Q: What surface does this antibody Fv cover on its target, a rhodanese-related sulfurtransferase from Pseudomonadota? Here are the sequences.

Target: MSLKTLQEIVAETKQSLHCLTPQAASEALEGNSDALVIDVREPGEVADKRPRGTINIPRGVLEMKITDYTMDPDQPIYLHCATGGRAALAAASLEHMGFNSVSIIDCSCDDLITQIGAA

Starting binder: VH: QVQLVQSGAEVKKPGSSVKVSCKTSGGSFTKYDINWVRQAPGQGPEWMGRVNPKKDKTNYAQKFQGRITITADKSTSTAYMELSSLTSEDTAIYYCARGGLNPIFPPEVYWGQGTLVTVSS VL: QSVLTQPPSASGTPGQRVTISCSGSSSILGINFVNWYQHLPGTAPKLLMSSNDDRASGVPARFSGSKSGTSASLAISGLRSEDEADYYCASADYKLKGWVFGGGTKLTVL

Backbone model:
């Protein structure tokens, strides 16, 4: 049995996730003062450019650091990365931890920046 | 343009209550949090609490828990802050402010003009 | 003590660059954004900077902000007499879901 590709795993994972366009995410976030918007890219990618108002928690340490922000299983959490792949895997992991309100912003980082601005 | 207009100055006796109003215009009242912040003479600002009018959900600073009630009236687009059991240490300017905890959406914070509450015998 | 720590005063002469610092705990500034307010007596506070370094609408470009770790700074270049005011840093406590403030810095323009 051969290994699944990254693209296959991400596609399978997205089937059970709440995936948003950047426009839909912007609408959902307006007035949602409690939401966390998390950029799971590596710090070097974030130093180059980043969407305004996002919190950087790299994918590899997300589960260790998320409890610094919240212990509420109903906390609205929105995840993004460079293209959506890391965000999908991260969302699945947070749902496994017991978070009930996780969404991914399924777009490029550039598309998200176009919608909500750069920092 | 968003505007927040507060009720006028009040002079109160110790042990009484004050209720300050904050009427909003120029935007959606129910969509955004209304915060209450006070500043006593010679002191920095002090966050007291907030209400989300759509969710009818409040959060209060621990210092004021038990003495503060923040409400929202959707029909008049007005938020209220009531503070009970007043002492002279409650003499301050009380501000309402529209703004979210998360600085993305929206990034703006709009303030009322302030309401002076003086507590003296 | 205020949740965020600022120097109580700062001063400069017209045309100078001044900075105002703000520090806090790892659980507040280590993980949260910082905002900056200008406050003139008798007026409402005015938001200068949000999200560490985003200038609010209508704020001159000579105001800038930065944050690194548990420290943040507001910088004012080309200092003018009208910049004489109180300046407050602010942040959020995500667990309390509320705002937190510094004690303020009185800026004097000599």
């Amino acid at each position: 049995m051969s290994l699944k590709t990254l693209q296959e795993i991400v596609a399978e994972t997205k089937q059970s996730l709440h995936c948003l366009t950047p426009q839909a995410a912007s609408e959902a976030l307006e007035g949602n003062s409690d939401a966390l918007v998390i950029d799971v890219r590596e710090p070097g990618e974030v130093a180059d450019k980043r969407p305004r108002g996002t919190i950087n928690i790299p994918r590899g340490v997300l589960e260790m650091k998320i409890t610094d922000y919240t212990m509420d299983p109903d906390q609205p959490i929105y995840l993004h990365c460079a293209t959506g792949g890391r965000a999908a895997l991260a969302a699945a992991s947070l749902e496994h931890m017991g978070f009930n309100s996780v969404s991914i912003i399924d777009c490029s980082c550039d598309d998200l920046i176009t919608q909500i601005g750069a920092a | 343009q968003v505007q927040l207009v507060q009720s006028g100055a009040e002079v109160k006796k110790p042990g009484s209550s004050v209720k300050v109003s904050c009427k909003t215009s120029g935007g959606s009242f129910t969509k955004y949090d209304i915060n209450w912040v006070r500043q006593a003479p010679g002191q920095g600002p002090e966050w007291m609490g907030r209400v989300n009018p759509k969710k009818d959900k409040t959060n209060y600073a621990q210092k004021f828990q038990g003495r503060i009630t923040i409400t929202a009236d959707k029909s008049t687009s007005t938020a209220y802050m009531e503070l009970s059991s007043l002492t002279s240490e409650d003499t301050a300017i009380y501000y309402c402010a529209r703004g979210g905890l998360n600085p993305i959406f929206p990034p703006e914070v709009y303030w009322g003009q302030g309401t002076l509450v003086t507590v003296s015998s | 003590q205020s949740v965020l720590t600022q120097p109580p005063s700062a001063s400069g002469t017209p045309g100078q660059r001044v900075t105002i610092s703000c520090s806090g705990s790892s659980s507040i500034l280590g993980i949260n954004f910082v905002n900056w307010y200008q406050h003139l007596p008798g007026t409402a506070p005015k938001l200068l900077m949000s999200s560490n370094d985003d200038r609010a609408s209508g704020v001159p470009a000579r105001f800038s902000g930065s944050k690194s770790g548990t420290s943040a700074s507001l910088a004012i270049s080309g200092l003018r007499s009208e910049d004489e005011a109180d300046y407050y840093c602010a942040s959020a406590d995500y667990k309390l879901k509320g705002w937190v403030f510094g004690g303020g810095t009185k800026l004097t323009v000599l």

A: It covers the target loop from Glu30 to Ala35, a neighbouring patch including Leu36, Val37 and Ile55, and helix residues around Tyr69. Binder residues are labelled heavy or light and numbered sequentially along each chain. All structures and binding effects here come from computation, not measurement.

Q: With the starting binder as the current lead, is heavy Asn102→His a predicted gain, loss or no change?

A: A loss. In CDR-H3, the asparagine hydrogen-bonds to the backbone of target Ala35 and pairs backbones with target Ser33. Histidine only grazes Ser33, suggesting that its ring fits this loop poorly.

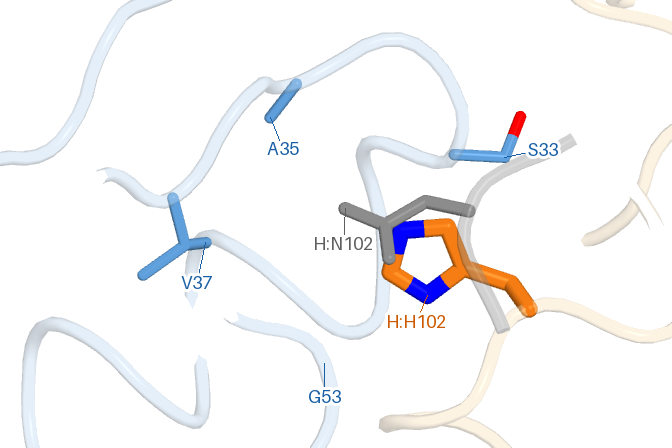
Heavy Asn102→His near target Ser33, Ala35, Val37 and Gly53, with the old side chain gray, the new one orange and target residues blue. Here and below, any dashes link polar atoms that lie close in one sampled model; the text follows the consensus of the predictions, so the two can differ.

Q: Is heavy Pro107→Asp a predicted upgrade?

A: No, a sideways move. This CDR-H3 proline only brushes target Arg52, and aspartate finds no lasting partner, so little seems to be at stake.

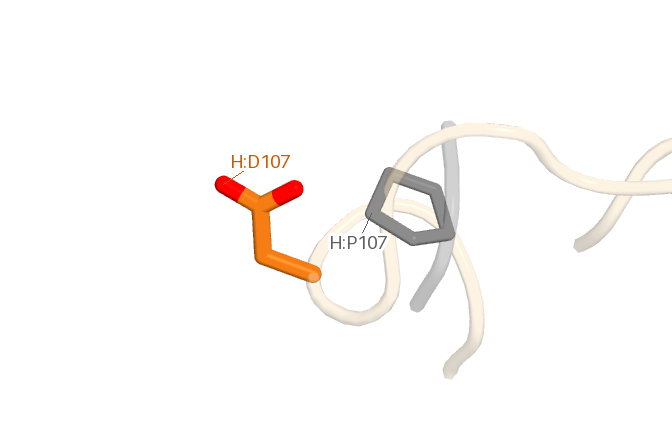
Heavy Pro107→Asp, with the old binder laid onto the new pose and no target residue close enough to draw.

Q: Do heavy Tyr32→Gly, Arg50→Phe, Lys57→Arg and Asn102→Arg together disrupt the modelled association?

A: Yes. Position 57 keeps its salt bridge to target Asp34, but Gly32 gives up target Glu30 and Gly31, Phe50 cannot bond to target Ser33 or Asp34, and Arg102 loses the backbone hydrogen bonds. Any of these losses could be responsible.

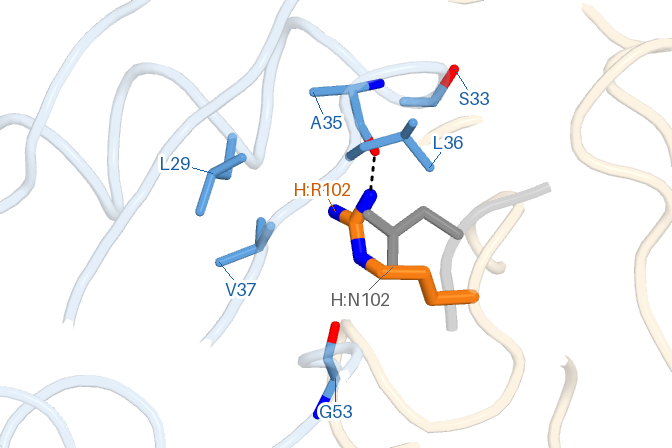
Heavy Asn102→Arg among target Leu29, Ser33, Ala35, Leu36, Val37 and Gly53.

Q: Classify heavy Arg50→Tyr with Leu101→Ser as affinity-enhancing, affinity-reducing or neutral.

A: Affinity-reducing, by prediction. In CDR-H2, tyrosine still hydrogen-bonds to target Ser33 but has no charge to pair with target Asp34. Heavy Ser101 loses the leucine's packing against Ser33, and the pose shifts. The two effects cannot be separated.

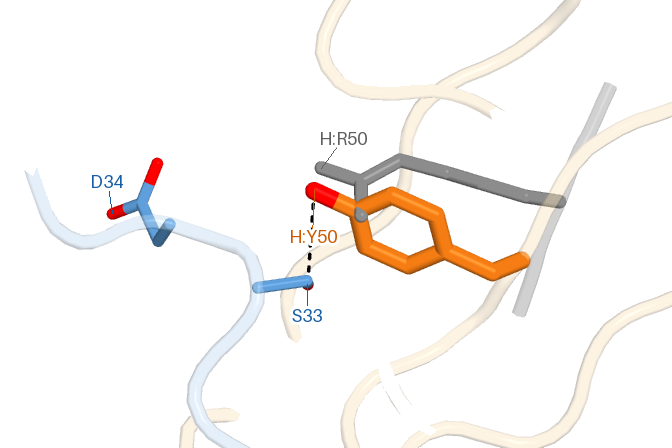
Heavy Arg50→Tyr beside target Ser33 and Asp34.

Q: Imagine the current lead with heavy Phe105→Leu and light Phe33→Ile. How would its affinity compare?

A: It is expected to be lower. Heavy Phe105 rests against target Leu29 and Ile116, while light Phe33, in CDR-L1, covers target Gly53, Thr54 and Ile55. In a shifted pose, the leucine reaches only Gly53 and the isoleucine has no stable contact. Removing both rings probably sacrifices too much packing.

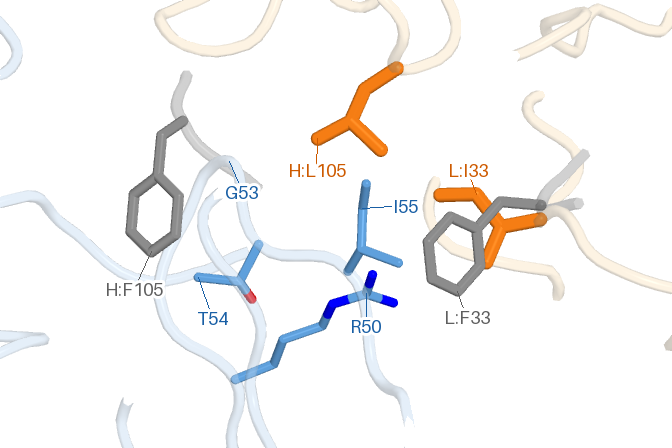
Heavy Phe105→Leu and light Phe33→Ile near target Arg50, Gly53, Thr54 and Ile55, with the old binder laid onto the new pose.

Q: Which is predicted to bind more tightly, the current lead or a design with heavy Asp33→Ser and Phe105→Arg plus light Ile31→Leu and Lys95→Trp?

A: The current lead, by a wide margin. Originally, heavy Asp33 bonds to target Ser33, heavy Phe105 sits on hydrophobic residues, and both light residues lie against target Tyr69. The variant cannot be placed reliably, so its contacts are unknown and no single substitution can be blamed.

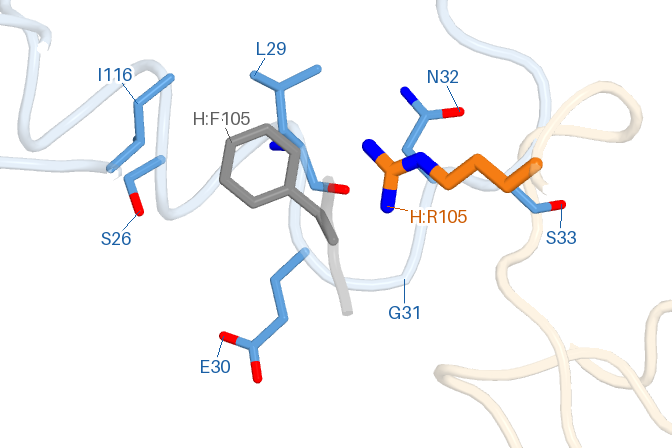
Heavy Phe105→Arg, laid onto the earlier pose, near target Ser26, Leu29 to Ser33, and Ile116.

Q: Gain, loss or no change from heavy Pro103→Leu?

A: A predicted gain, making this the current lead. Proline skims target Arg52, leucine has no persistent contact, and heavy Lys31 loses its salt bridge to target Glu30. The contacts do not explain the gain, though removing a proline may let CDR-H3 settle differently.

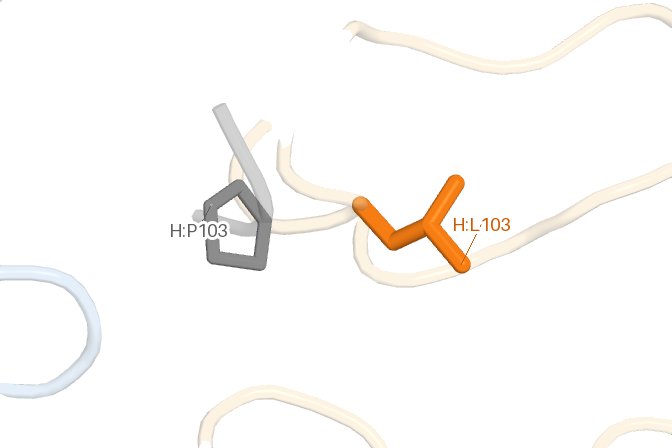
Heavy Pro103→Leu, with no target residue close enough to draw.

Q: Is heavy Leu101→Thr with light Tyr94→Leu an upgrade for binding?

A: No, a large predicted downgrade. Light Tyr94, in CDR-L3, spans target Leu36, Ile55 and Tyr69, whereas leucine reaches only Ile55. Heavy Thr101 loses the packing on target Ser33, and the binder shifts. Smaller side chains may leave both sites underfilled.

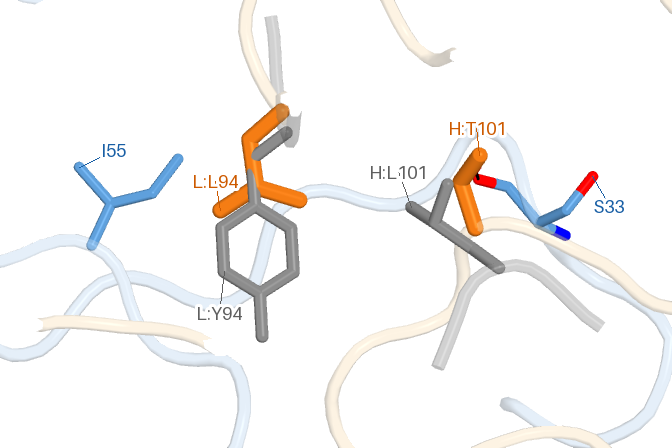
Light Tyr94→Leu and heavy Leu101→Thr near target Ser33 and Ile55, with the old binder laid onto the new pose.

Q: Do heavy Gly100→Ser and Phe105→Asn with light Ile31→Arg and Asn52→Asp disrupt association?

A: Yes, in the prediction. Light Arg31 and Asp52 add salt bridges to target Asp68 and Arg50, respectively, and heavy Ser100 barely meets target Ser33, as glycine did. But heavy Asn105 lets go of target Val37 and Ile116. Lost hydrophobic packing may outweigh the new charge pairs, though no substitution is isolated.

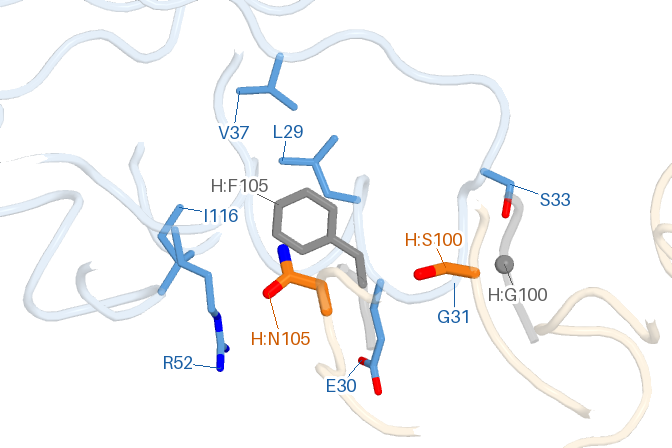
Heavy Phe105→Asn and Gly100→Ser near target Leu29, Glu30, Gly31, Ser33, Val37, Arg52 and Ile116.

Q: How would you classify light Gly98→Leu for predicted affinity?

A: Affinity-reducing. Neither residue holds a contact with the target from this CDR-L3 position, yet the pose shifts and heavy Tyr32 leaves target Glu30 and Gly31. The effect appears indirect.

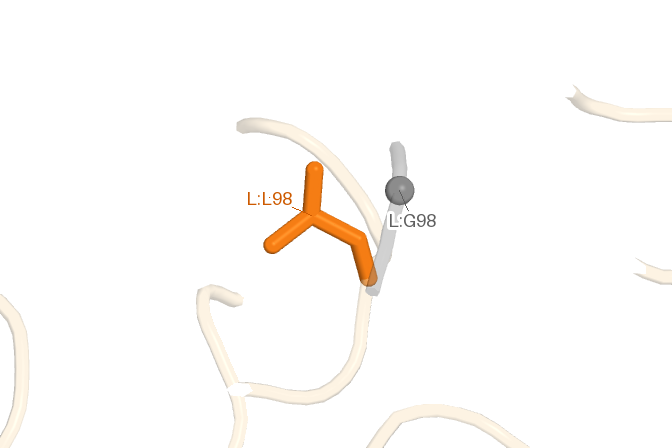
Light Gly98→Leu, with no target residue close enough to draw.

Q: Imagine changing only heavy Phe105→Ile and light Ile28→Leu. How would affinity compare?

A: It is computed to be higher, so this becomes the current lead. Heavy Ile105 keeps target Ile116 and trades Leu29, Val37 and a backbone bond to Gly31 for packing on Ser26 and Glu30. Heavy Leu101 gains a backbone bond with target Ser33, and heavy Lys31 regains its salt bridge. Light position 28 stays off the target, which points tentatively to the isoleucine.

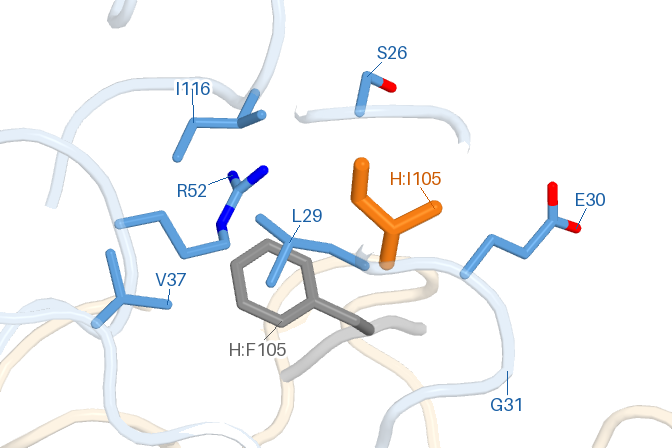
Heavy Phe105→Ile among target Ser26, Leu29, Glu30, Gly31, Val37, Arg52 and Ile116.

Q: Which binds more tightly, the current lead or a design with heavy Gly99→Phe and Gly100→Ser?

A: Neither; they are predicted to be about equal. Position 99 stays clear of the target, while serine fits against target Ser33 more closely than glycine. New hydrogen bonds to target Gly31 and Ser33 seem to offset lost bonds to Glu30 and Asp34.

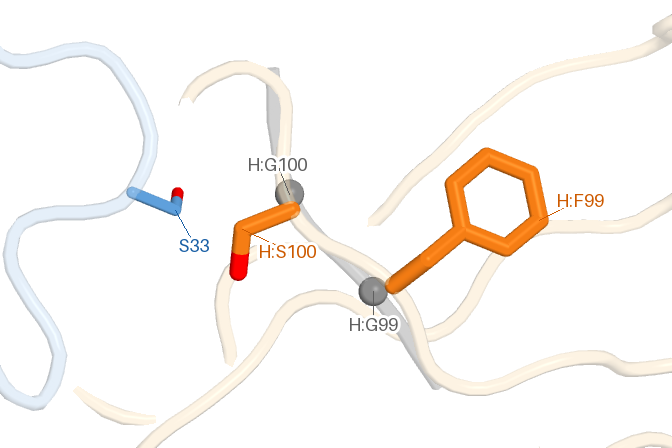
Heavy Gly100→Ser and Gly99→Phe near target Ser33.

Q: Gain, loss or no change from heavy Ile105→Phe?

A: A predicted loss. The ring returns from target Ser26 and Glu30 to Leu29 and Val37, and the heavy Lys31 salt bridge and heavy Leu101 backbone bond disappear. Since light Leu28 stays, this isolates isoleucine as the better residue in this setting, perhaps because it lets its neighbours make those bonds.

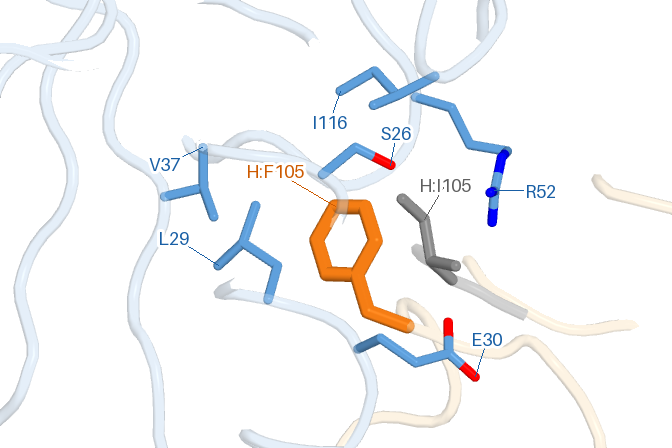
Heavy Ile105→Phe among target Ser26, Leu29, Glu30, Val37, Arg52 and Ile116.

Q: Are heavy Gly99→Phe, Gly100→Ser, Ile105→Phe and Pro107→Asp together an upgrade?

A: Yes, a predicted upgrade, and all four enter the current lead. Heavy Ser100 nestles against target Ser33, Phe105 keeps only target Glu30 of the isoleucine's partners, Asp107 drops the proline's contact with target Arg52, and Phe99 makes no steady contact. The heavy Lys31 and Leu101 bonds survive this time. The parts were neutral or unfavorable earlier, so the benefit seems to lie in the combination.

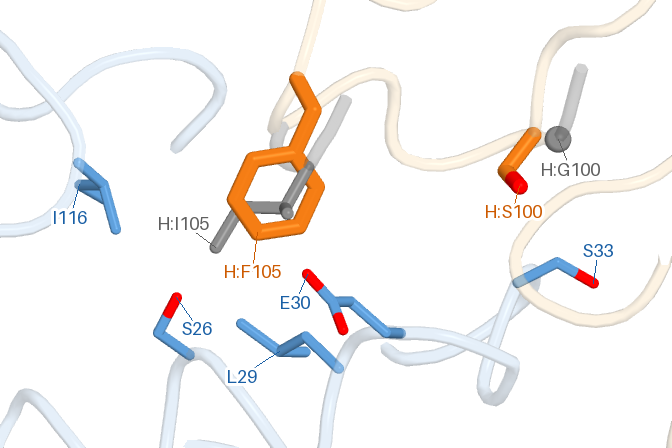
Heavy Ile105→Phe and Gly100→Ser near target Ser26, Leu29, Glu30, Ser33 and Ile116.

Q: Does heavy Phe105→Tyr with light Phe33→Ser disrupt association?

A: No, the modelled association is essentially unaffected. Tyrosine leaves target Glu30, hydrogen-bonds to Ser26 and leans on Ile116. Light Ser33 abandons target Gly53, Thr54 and Ile55. The effects may cancel, or the light-chain ring may matter little here.

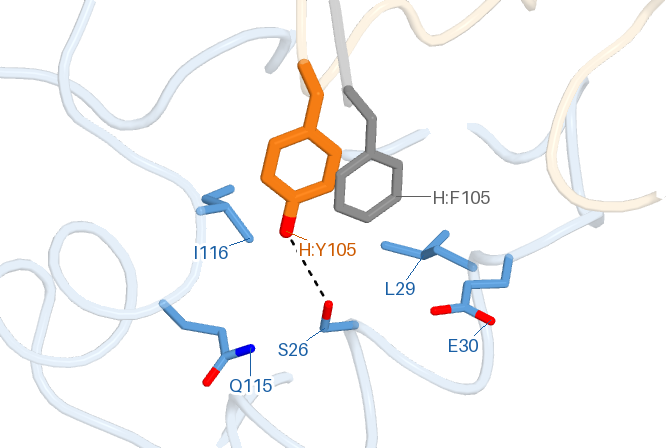
Heavy Phe105→Tyr near target Ser26, Leu29, Glu30, Gln115 and Ile116.

Q: Classify light Gly98→Leu on the current lead.

A: Affinity-enhancing, by prediction, and it is carried forward. Again neither residue engages the target. Elsewhere, heavy Asp107 forms a salt bridge with target Arg52, heavy Ile104 reaches target Leu29 and light Ser51 bonds to target Arg50, although a few other contacts go. The opposite outcome earlier suggests an indirect effect that depends on the surrounding loops.

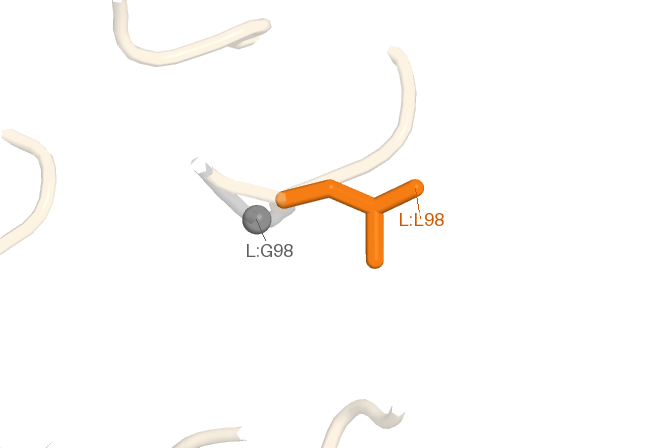
Light Gly98→Leu in this design, with no target residue near enough to show.

Q: Which design is best overall?

A: That last one, predicted to bind far better than the start, with a confidently modelled interface. It carries heavy Gly99→Phe, Gly100→Ser, Pro103→Leu and Pro107→Asp, plus light Ile28→Leu and Gly98→Leu.

Final binder: VH: QVQLVQSGAEVKKPGSSVKVSCKTSGGSFTKYDINWVRQAPGQGPEWMGRVNPKKDKTNYAQKFQGRITITADKSTSTAYMELSSLTSEDTAIYYCARFSLNLIFPDEVYWGQGTLVTVSS VL: QSVLTQPPSASGTPGQRVTISCSGSSSLLGINFVNWYQHLPGTAPKLLMSSNDDRASGVPARFSGSKSGTSASLAISGLRSEDEADYYCASADYKLKLWVFGGGTKLTVL

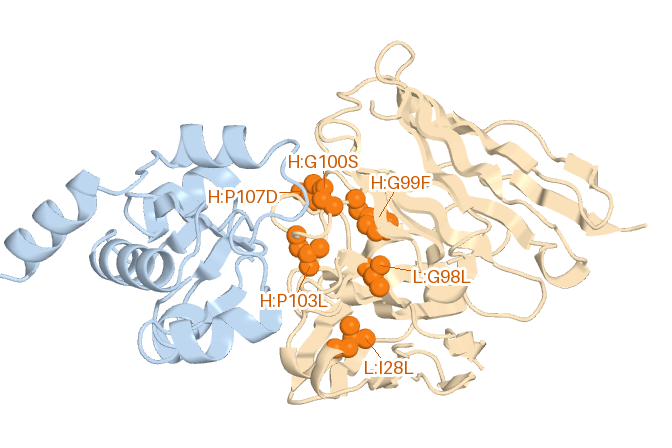
The whole final complex, with the target pale blue, the binder pale orange and side chains that differ from the start as orange spheres.

Q: What does this target want from a binder?

A: The predictions favor a close polar fit to its Glu30 to Ala35 loop. Heavy Asn102 and Leu101 bond to the backbone, heavy Asp33 and Asn52 bond to target Ser33, and small heavy Ser100 packs alongside. Lysines at heavy 31, heavy 55 and light 97 pair with target Glu30 and Asp34, while aspartates at heavy 107, light 53 and light 54 pair with target Arg50 and Arg52.

Around that loop, they favor hydrophobic bulk: heavy Ile104 on target Leu29, Val37 and Ile116, isoleucine or an aromatic ring at heavy 105 depending on its neighbours, and light Tyr94 across target Leu36, Ile55 and Tyr69.

They argue against histidine at heavy 102 and, from combined substitutions only, against arginine there, asparagine or arginine at heavy 105, removing the charge at heavy 50, and shrinking heavy 101 or light 94. Added salt bridges do not guarantee a predicted gain, and positions off the interface, such as light 98, need judging afresh as the loops change.